The target is a SnoaL-like domain-containing protein from Actinomycetes.

Target sequence: MTEIAERLDAYVRFWNTGTEHEQRACAEAAFTDGVEYRAQIGVLGGTQALIDFRNQFAAHMGPVALRLREQPQIHHGRARLRWEILTGDGAETSFATGTDVLHLEEDGRISSVTVFLDRAPEGFDPAAHD

Starting antibody Fv, with each chain numbered sequentially: VH: QVQLQESGAELVRPGASVKLSCKASGYTFTVLPINWVKQRPGQGLEWIGNIFTFDDRTNYNQKFKDKATLTVDKSSNTAYIQLSSPTSEDSAVYYCTRYFLEEDYWGQGTTLTVSA VL: DIQLTQSPALMSASPGEKVTMTCSASSSVESVYWYQQKPRSSPKPWIYLGSNLESGVPARFSGSGSGTSYSLTISSMEAEDAATYYCQQVKNGLLTFGGGTKLELK

Backbone model:
């Protein structure tokens, strides 16, 4: 549990860190090299693609934060994380909530992230991203 | 496909408020901000500001803060720019644009002429 | 706020010449985007994230750089490449355009 807990902490910190050094360290700690990230807005492969996506999202949105809404559930090499993305000044405006299902390798690194929206941003049309 | 359809050319008198529109289709309107860009004849591109449709948050270039007002109508997926007290300095092509990584879309531009 | 300075403002090149233009940021940025604009047309997305060519952009174009210094290179000038090129960046929700480099066919 300690190794998996450290991997999941690195995952959450990856979305929250503002420095290039820290985000690369978090990505290396959290993900396998070939990680796949699947969300309604797109499919990304590899850690560099995730870094690029994260950085451009933050560049467009300004202050952003991701927080967990509850403790992770972990069993049989899978983890479920329920999260909220906050934006705006002071990262206080709720942009979306969602659920990530993670595939964990034997060393605890994340090889797959599947993202489901629980509450989409207002006006989001999932069909437009098909 | 993603389209940003802008309103037609406008000719206005100095001081008469004008409102230009940008209708978005083919993507989720509220996920990414709509940016507005001004280009005077023979001049470069100037960013005016942007608007996030999910919470109406705006960012403005300081130069345009007292000139432009950005709004959205979520029911019609349309963004607007309103120009107050137009002068000949406001005569330009106005573009709306939305981009993220390789997905980078521009409207066709709306020409505004403010008669001297 | 970030300032982007493009150099040179105006340049000419003959067919086959190598062309390089620059975009300098007043402080470090994540990356830049490049746009090509011809007269009476809207800007066309050309390069994203500093070095990635948009679909349909000829392979003779390349982009490079990081931090405060970025460049666009045409390995061998062609007549259709005559246009004005703009760089652009976003940081904290605020966009900045460079002043543009007008490239003319000599």
């Amino acid at each position: 549990m300690t190794e998996i807990a450290e991997r999941l902490d690195a995952y959450v910190r990856f979305w929250n860190t503002g420095t290039e050094h820290e985000q690369r360290a978090c990505a290396e700690a959290a993900f396998t090299d070939g990680v796949e990230y699947r969300a309604q807005i797109g499919v990304l492969g590899g850690t560099q693609a995730l870094i690029d996506f994260r950085n451009q999202f933050a560049a467009h949105m300004g202050p952003v934060a991701l927080r967990l809404r509850e403790q992770p559930q972990i069993h049989h090499g899978r983890a479920r994380l329920r999260w909220e993305i906050l934006t705006g000044d002071g990262a206080e405006t709720s942009f979306a909530t969602g659920t990530d299902v993670l595939h964990l390798e034997e060393d605890g690194r994340i090889s797959s992230v599947t993202v489901f929206l629980d509450r989409a941003p207002e006006g989001f049309d999932p069909a437009a991203h098909d | 496909q993603v389209q940003l359809q802008e309103s037609g050319a406008e000719l206005v008198r100095p001081g008469a408020s004008v409102k230009l529109s940008c209708k978005a289709s083919g993507y989720t309107f509220t996920v990414l901000p709509i940016n507005w860009v001004k280009q005077r004849p023979g001049q470069g591109l100037e960013w005016i500001g942007n608007i996030f449709t999910f919470d109406d948050r705006t960012n403005y270039n300081q130069k345009f803060k007292d000139k432009a007002t950005l709004t959205v109508d979520k029911s019609s997926n349309t963004a607007y720019i309103q120009l107050s007290s137009p002068t000949s300095e406001d005569s330009a092509v106005y573009y709306c644009t939305r981009y993220f990584l390789e997905e980078d879309y521009w409207g066709q531009g709306t020409t505004l002429t403010v008669s001297a | 706020d970030i300032q982007l300075t493009q150099s040179p403002a105006l340049m000419s090149a003959s067919p086959g010449e190598k062309v390089t233009m620059t975009c300098s940021a007043s402080s470090s940025v994540e990356s830049v985007y490049w746009y090509q604009q011809k007269p009476r047309s809207s800007p066309k997305p050309w390069i994203y994230l500093g070095s990635n060519l948009e679909s349909g952009v000829p392979a003779r174009f390349s982009g490079s750089g990081s931090g405060t210094s970025y460049s666009l290179t045409i390995s061998s000038m062609e007549a259709e490449d005559a246009a004005t090129y703009y760089c652009q960046q976003v940081k904290n929700g605020l966009l900045t355009f460079g002043g543009g480099t007008k490239l003319e066919l000599k």

All structures and binding effects here are model predictions, and experiments might show something different.

Heavy G26H, in CDR-H1, was predicted to boost binding. The glycine had grazed target A128, while the histidine made no lasting contact with the target, so the contacts did not explain the gain. This design became the current lead.

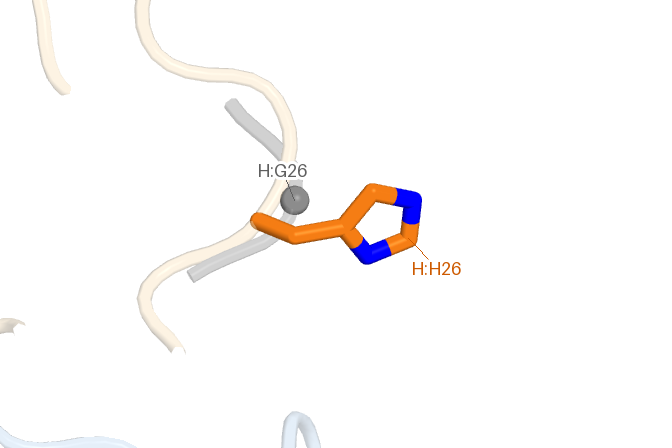
Heavy G26H, with no target residue near enough to draw; close-ups show old side chains in gray, new ones in orange and target residues in blue. Dashes in these pictures mark polar contacts in a single prediction; the text counts only contacts that most of the models share.

Heavy F100Y + light K91R was predicted to weaken binding. In CDR-H3, heavy F100 had rested against F53, Q56, F57 and H60 in a helical stretch of the target. Tyrosine kept that packing and added hydrogen bonds to the backbone of target F53 and F57, while light 91, in CDR-L3, only brushed target A59 with either side chain. Burying a hydroxyl may have cost more than the new bonds repaid, though the two changes could not be separated.

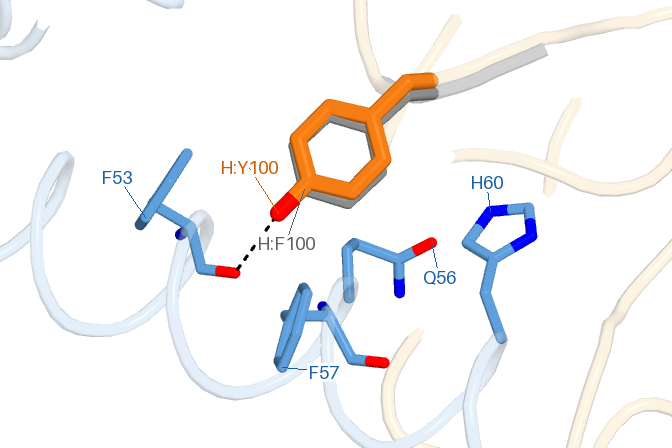
Heavy F100Y with target F53, Q56, F57 and H60.

For heavy L101A + light Y33L, the prediction was sharply diminished binding. Heavy L101 in CDR-H3 and light Y33 in CDR-L1 had both packed against target Q56, and the tyrosine had also hydrogen-bonded to it. The variant had no reliable bound structure. Shrinking both side chains and removing the hydroxyl probably left the glutamine with too little support.

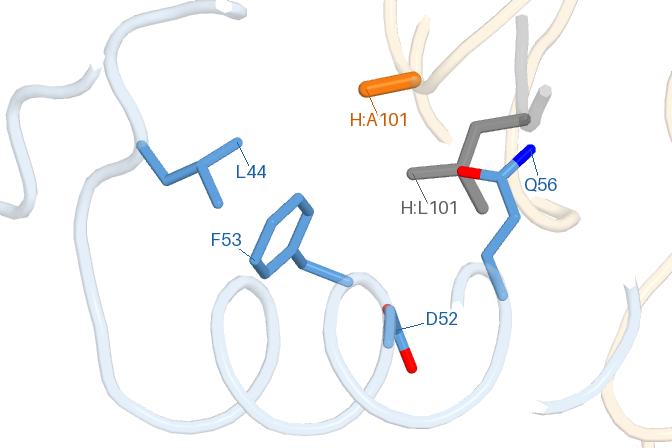
Heavy L101A with target L44, D52, F53 and Q56.

Light L49Y, in CDR-L2, was predicted to weaken binding greatly. The tyrosine lay against target D52 and Q56, just as the leucine had. However, light Y33 stopped packing on target Q56 and heavy L32 came away from target H60, suggesting that the larger ring disturbed the fit of other residues along the helix.

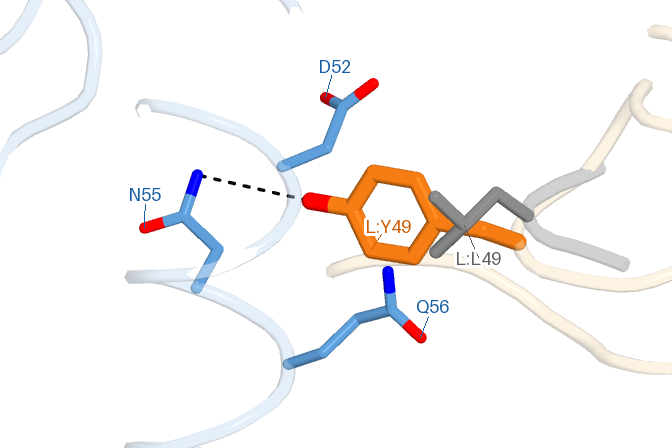
Light L49Y with target D52, N55 and Q56.

Heavy Y27D + light L49F was predicted to diminish binding. Heavy 27, in CDR-H1, remained at the fringe of target A128. Light F49 added target N55 to the leucine's contacts, and new hydrogen bonds joined heavy Y99 to target Q56 and light Y33 to target H60. Yet heavy F100 lost its packing on target F53 and Q56, and heavy L32 again left target H60. A ring at light 49 seemed once more to unsettle the interface, although the aspartate may have contributed.

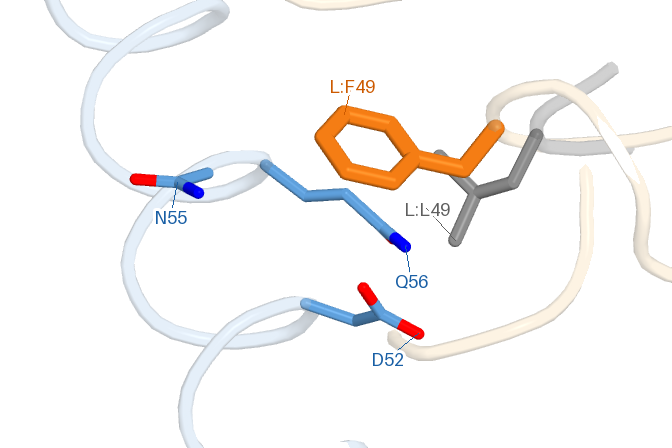
Light L49F with target D52, N55 and Q56.

With light L49G, binding was predicted to weaken substantially. Glycine gave up the leucine's packing on target D52 and Q56. A new hydrogen bond from light S31 to target Q56 and new packing of heavy F29 on target F124 did not compensate. Taken with the aromatic variants, this suggested that the position needed enough bulk to reach the helix without crowding it.

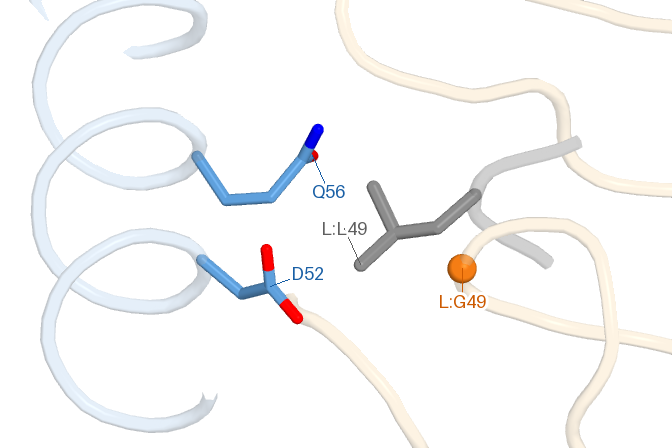
Light L49G with target D52 and Q56.

Heavy Y27F + heavy F100V was predicted to diminish binding markedly. Heavy 27 still only skimmed target A128, but valine at heavy 100 held none of the phenylalanine's contacts. Light Y33 also lost its packing on target Q56, despite gaining a hydrogen bond to target H60. Heavy Y99 bonded to target Q56 and heavy L32 reached target M61, but the likeliest reading was that valine was too short to replace the ring.

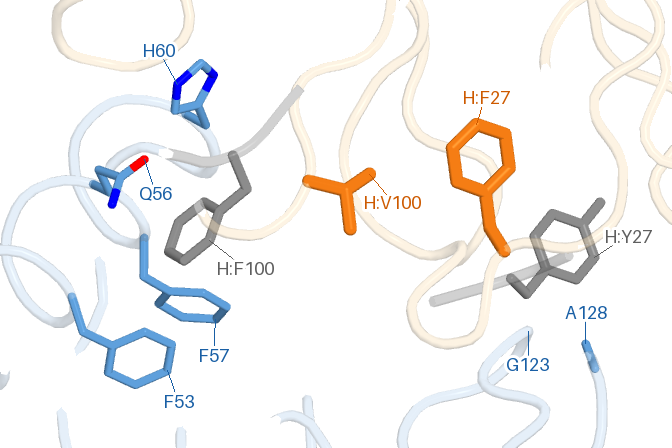
Heavy F100V and heavy Y27F with target F53, Q56, F57, H60, G123 and A128.

Predictions for heavy Y99V + heavy F100L showed greatly weakened binding. Valine preserved the packing of heavy 99, in CDR-H3, on target H60, whereas leucine at heavy 100 merely grazed target Q56. Light E30 also lost its hydrogen bond and packing with target N55. Hydrophobicity alone appeared insufficient at heavy 100, where a flat ring may better suit the target's aromatic residues, though the valine could have shared the blame.

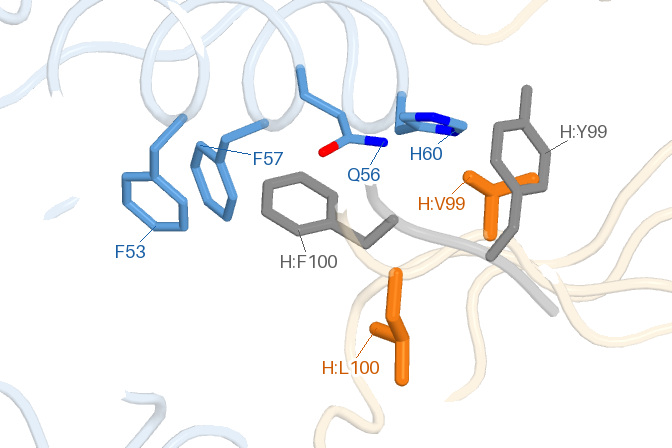
Heavy F100L and heavy Y99V with target F53, Q56, F57 and H60.

Heavy Y27H + heavy L101V was predicted to weaken binding. Heavy 27 stayed marginal at target A128, and the valine still packed on target Q56. The backbone of heavy Y99 gained a hydrogen bond to target H60, but heavy L32 lost its packing there, as did light Y33 on target Q56. The shorter, β-branched valine may have supported the surrounding contacts less well than leucine.

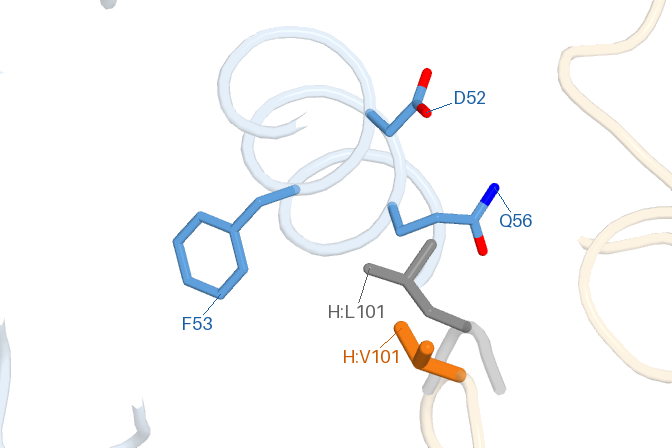
Heavy L101V with target D52, F53 and Q56.

Light Y33M + light L49E was predicted to diminish binding severely. Both original residues had packed on target Q56, and no dependable pose emerged without them. Methionine could not reproduce the tyrosine's hydroxyl bond, and glutamate would have brought a negative charge close to target D52. Either could have been responsible.

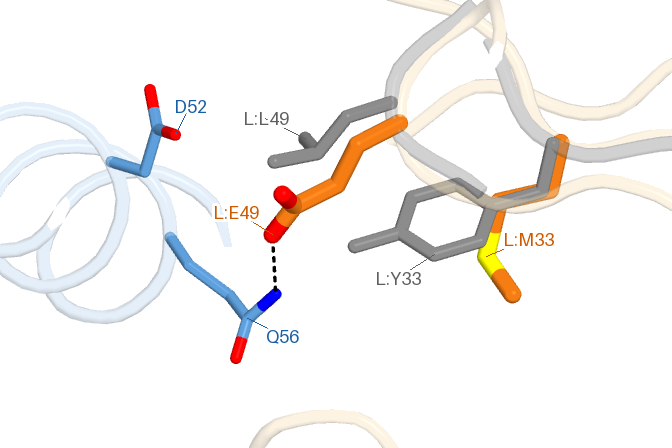
Light L49E and light Y33M with target D52 and Q56.

The pairing heavy L32I + heavy L101Y was predicted to weaken binding. Isoleucine, in CDR-H1, retained the packing on target H60. Heavy Y101 kept contact with target Q56 and extended to target F53, packing against it and hydrogen-bonding to its backbone. Meanwhile light Y33 lost both its bond and its packing with target Q56, so the new ring may have gained its contacts at the expense of more useful ones.

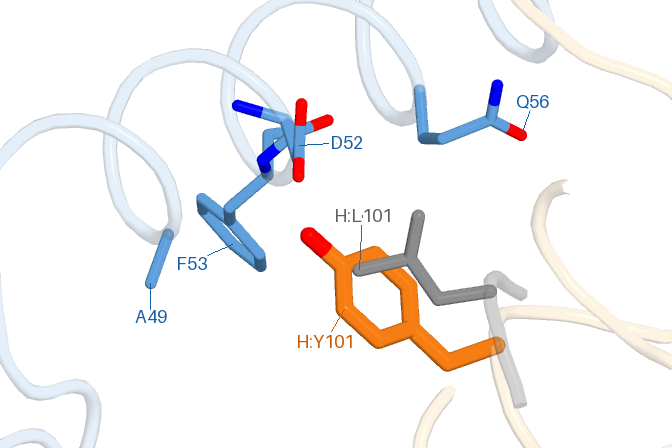
Heavy L101Y with target A49, D52, F53 and Q56.

Under heavy L32Y + heavy F100D, binding was predicted to diminish drastically. Both original side chains had leaned on target H60, and the variant could not be placed on the target with confidence. Aspartate would have put a small, charged group beside target F53 and F57, plausibly a poor match, and the tyrosine may have added crowding.

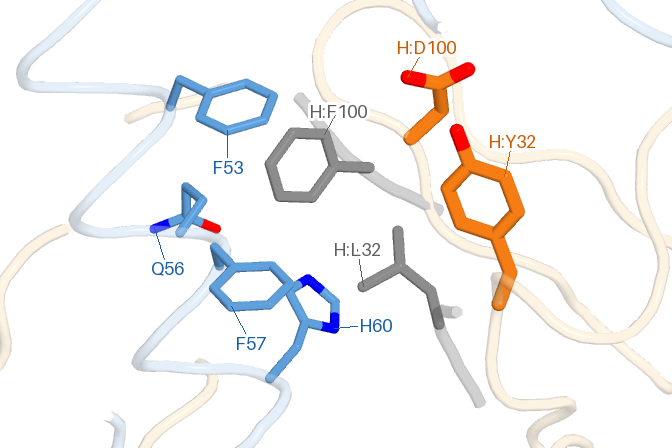
Heavy F100D and heavy L32Y, laid onto the earlier design's pose, with target F53, Q56, F57 and H60.

Heavy Y99F + light K91S was predicted to strengthen binding. Phenylalanine kept the packing on target H60, and its backbone formed a hydrogen bond to that residue. Light 91 still only brushed target A59, and light E30 no longer sat near the like-charged target D52. The new bond and the charge relief may have helped, but each had also appeared in designs that fared worse, and neither change was tested alone. Both were carried into the current lead.

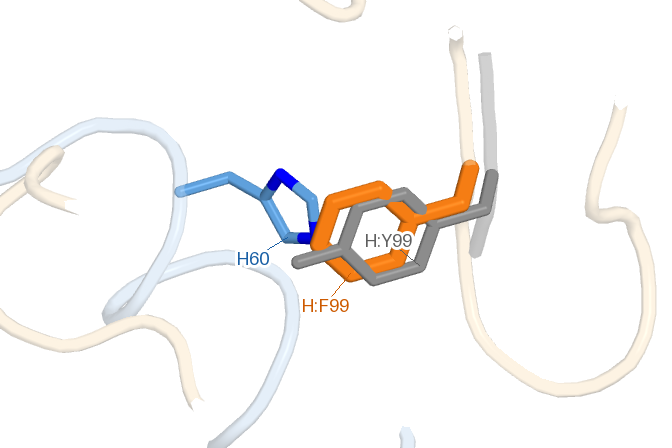
Heavy Y99F with target H60.

Heavy F54G + light E30D was predicted to boost binding. In CDR-H2, glycine surrendered the ring's packing on target M61, F95 and E122, leaving only glancing contact with target E122 and G123. Heavy R57 also lost its bond to the backbone of target M61. In CDR-L1, the aspartate kept the glutamate's hydrogen bond and packing with target N55 and added a bond to target Q56. The shorter acid may have suited those amides better, or glycine may have eased the fit of its loop. This design became the current lead.

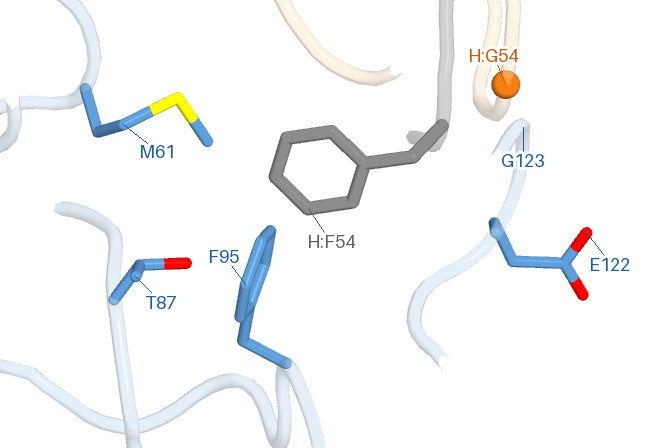
Heavy F54G with target M61, T87, F95, E122 and G123.

Heavy L32I + heavy R57Y was predicted to weaken binding considerably. Isoleucine lost the leucine's packing on target H60, and the tyrosine, in CDR-H2, lost the arginine's faint contact with target M61 and G88. The antibody shifted, separating heavy F100 from target H60 and light D30 from target N55. Since isoleucine had reached target H60 in an earlier design, it could not be singled out as the cause.

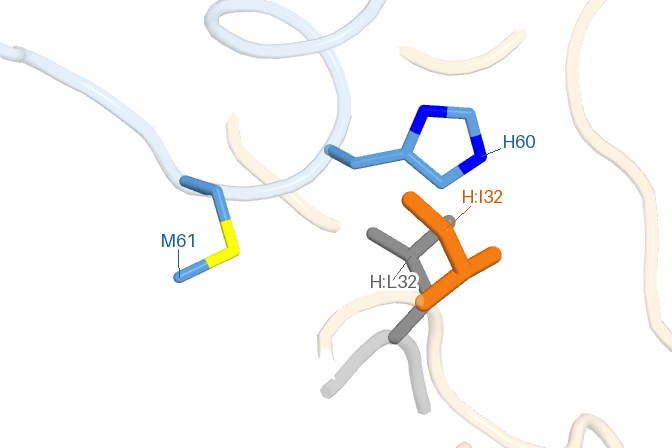
Heavy L32I with target H60 and M61.

For heavy V31L + heavy F100R, greatly diminished binding was predicted. Leucine, in CDR-H1, kept the valine's packing on target F95 and P121 but traded target F124 for F57. Arginine made no stable contact, and the binding orientation moved. Despite some new contacts elsewhere, hydrogen bonds were lost from heavy F99 to target H60 and from light D30 to target N55 and Q56. Losing the ring at heavy 100 was again the most plausible cause.

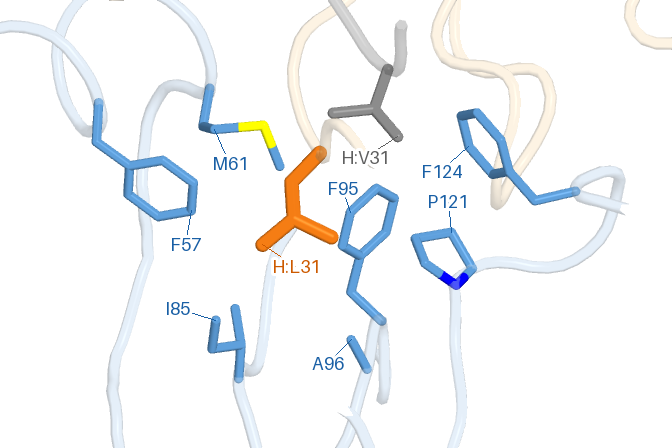
Heavy V31L with target F57, M61, I85, F95, P121 and F124.

Light S31T, in CDR-L1, was predicted to leave binding essentially unchanged. Serine had made no consistent contact and threonine only grazed target Q56, so the added methyl seemed to matter little. The current lead kept its serine.

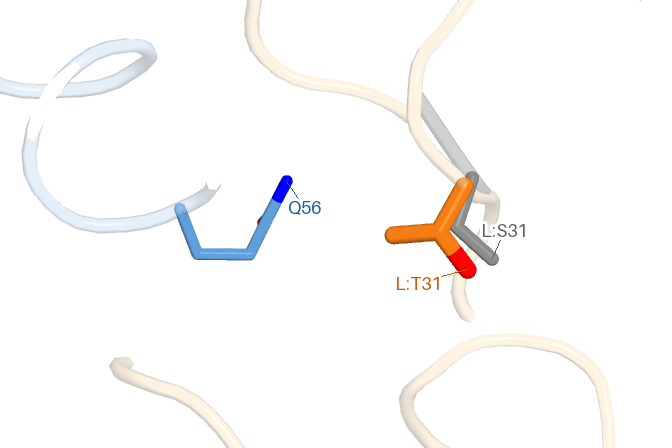
Light S31T with target Q56.

The best design overall carried heavy G26H + heavy F54G + heavy Y99F + light E30D + light K91S. It was predicted to bind far more strongly than the starting antibody, with a confidently modelled interface.

Final sequence: VH: QVQLQESGAELVRPGASVKLSCKASHYTFTVLPINWVKQRPGQGLEWIGNIFTGDDRTNYNQKFKDKATLTVDKSSNTAYIQLSSPTSEDSAVYYCTRFFLEEDYWGQGTTLTVSA VL: DIQLTQSPALMSASPGEKVTMTCSASSSVDSVYWYQQKPRSSPKPWIYLGSNLESGVPARFSGSGSGTSYSLTISSMEAEDAATYYCQQVSNGLLTFGGGTKLELK

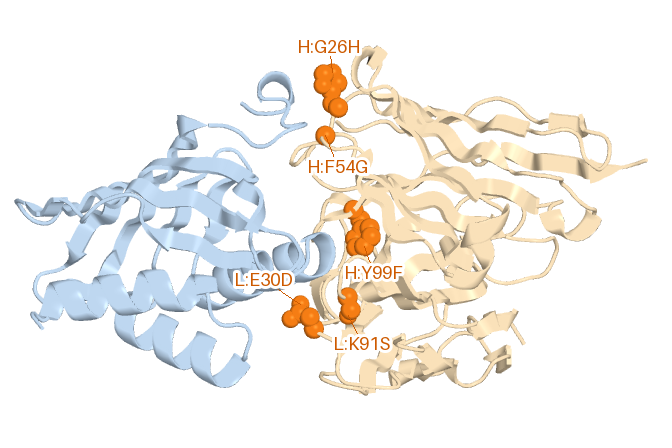
The final complex, with the target in pale blue, the antibody in pale orange and side chains that differ from the start as orange spheres.

The predictions favored a close fit along the target's helical stretch from D52 to M61. Phenylalanine at heavy 100 lay against target F53, Q56, F57 and H60. Every design that replaced it fared worse, those without a ring by a large margin, although each carried a second change. Around target Q56, the preferred set was leucine at heavy 101 and light 49, tyrosine at light 33 for packing and hydrogen bonding, and aspartate at light 30, which also bonded to target N55. The evidence was cleanest at light 49, where tyrosine and glycine each sharply weakened predicted binding on their own.

Target H60 was best served by heavy F99 and heavy L32. Light V90 packed on target A59 and H60, light N92 and G93 made backbone bonds to target A59, and heavy F52 covered target M61, though these binder positions were never varied. CDR-H1 supplied a further patch: heavy F29 on target I41 and F57, heavy V31 on target F95, P121 and F124, and hydrogen bonds from heavy T28 and T30 toward the target's C-terminal end. Heavy 54 did not appear to need a ring, and histidine was favored over glycine at heavy 26 for reasons the contacts left open.

The predictions argued against small, aliphatic or charged residues at heavy 100, against shrinking or enlarging either leucine beside target Q56, and against giving up light Y33. They also favored preserving this packing over adding hydrogen bonds, since several designs gained bonds and still lost predicted binding.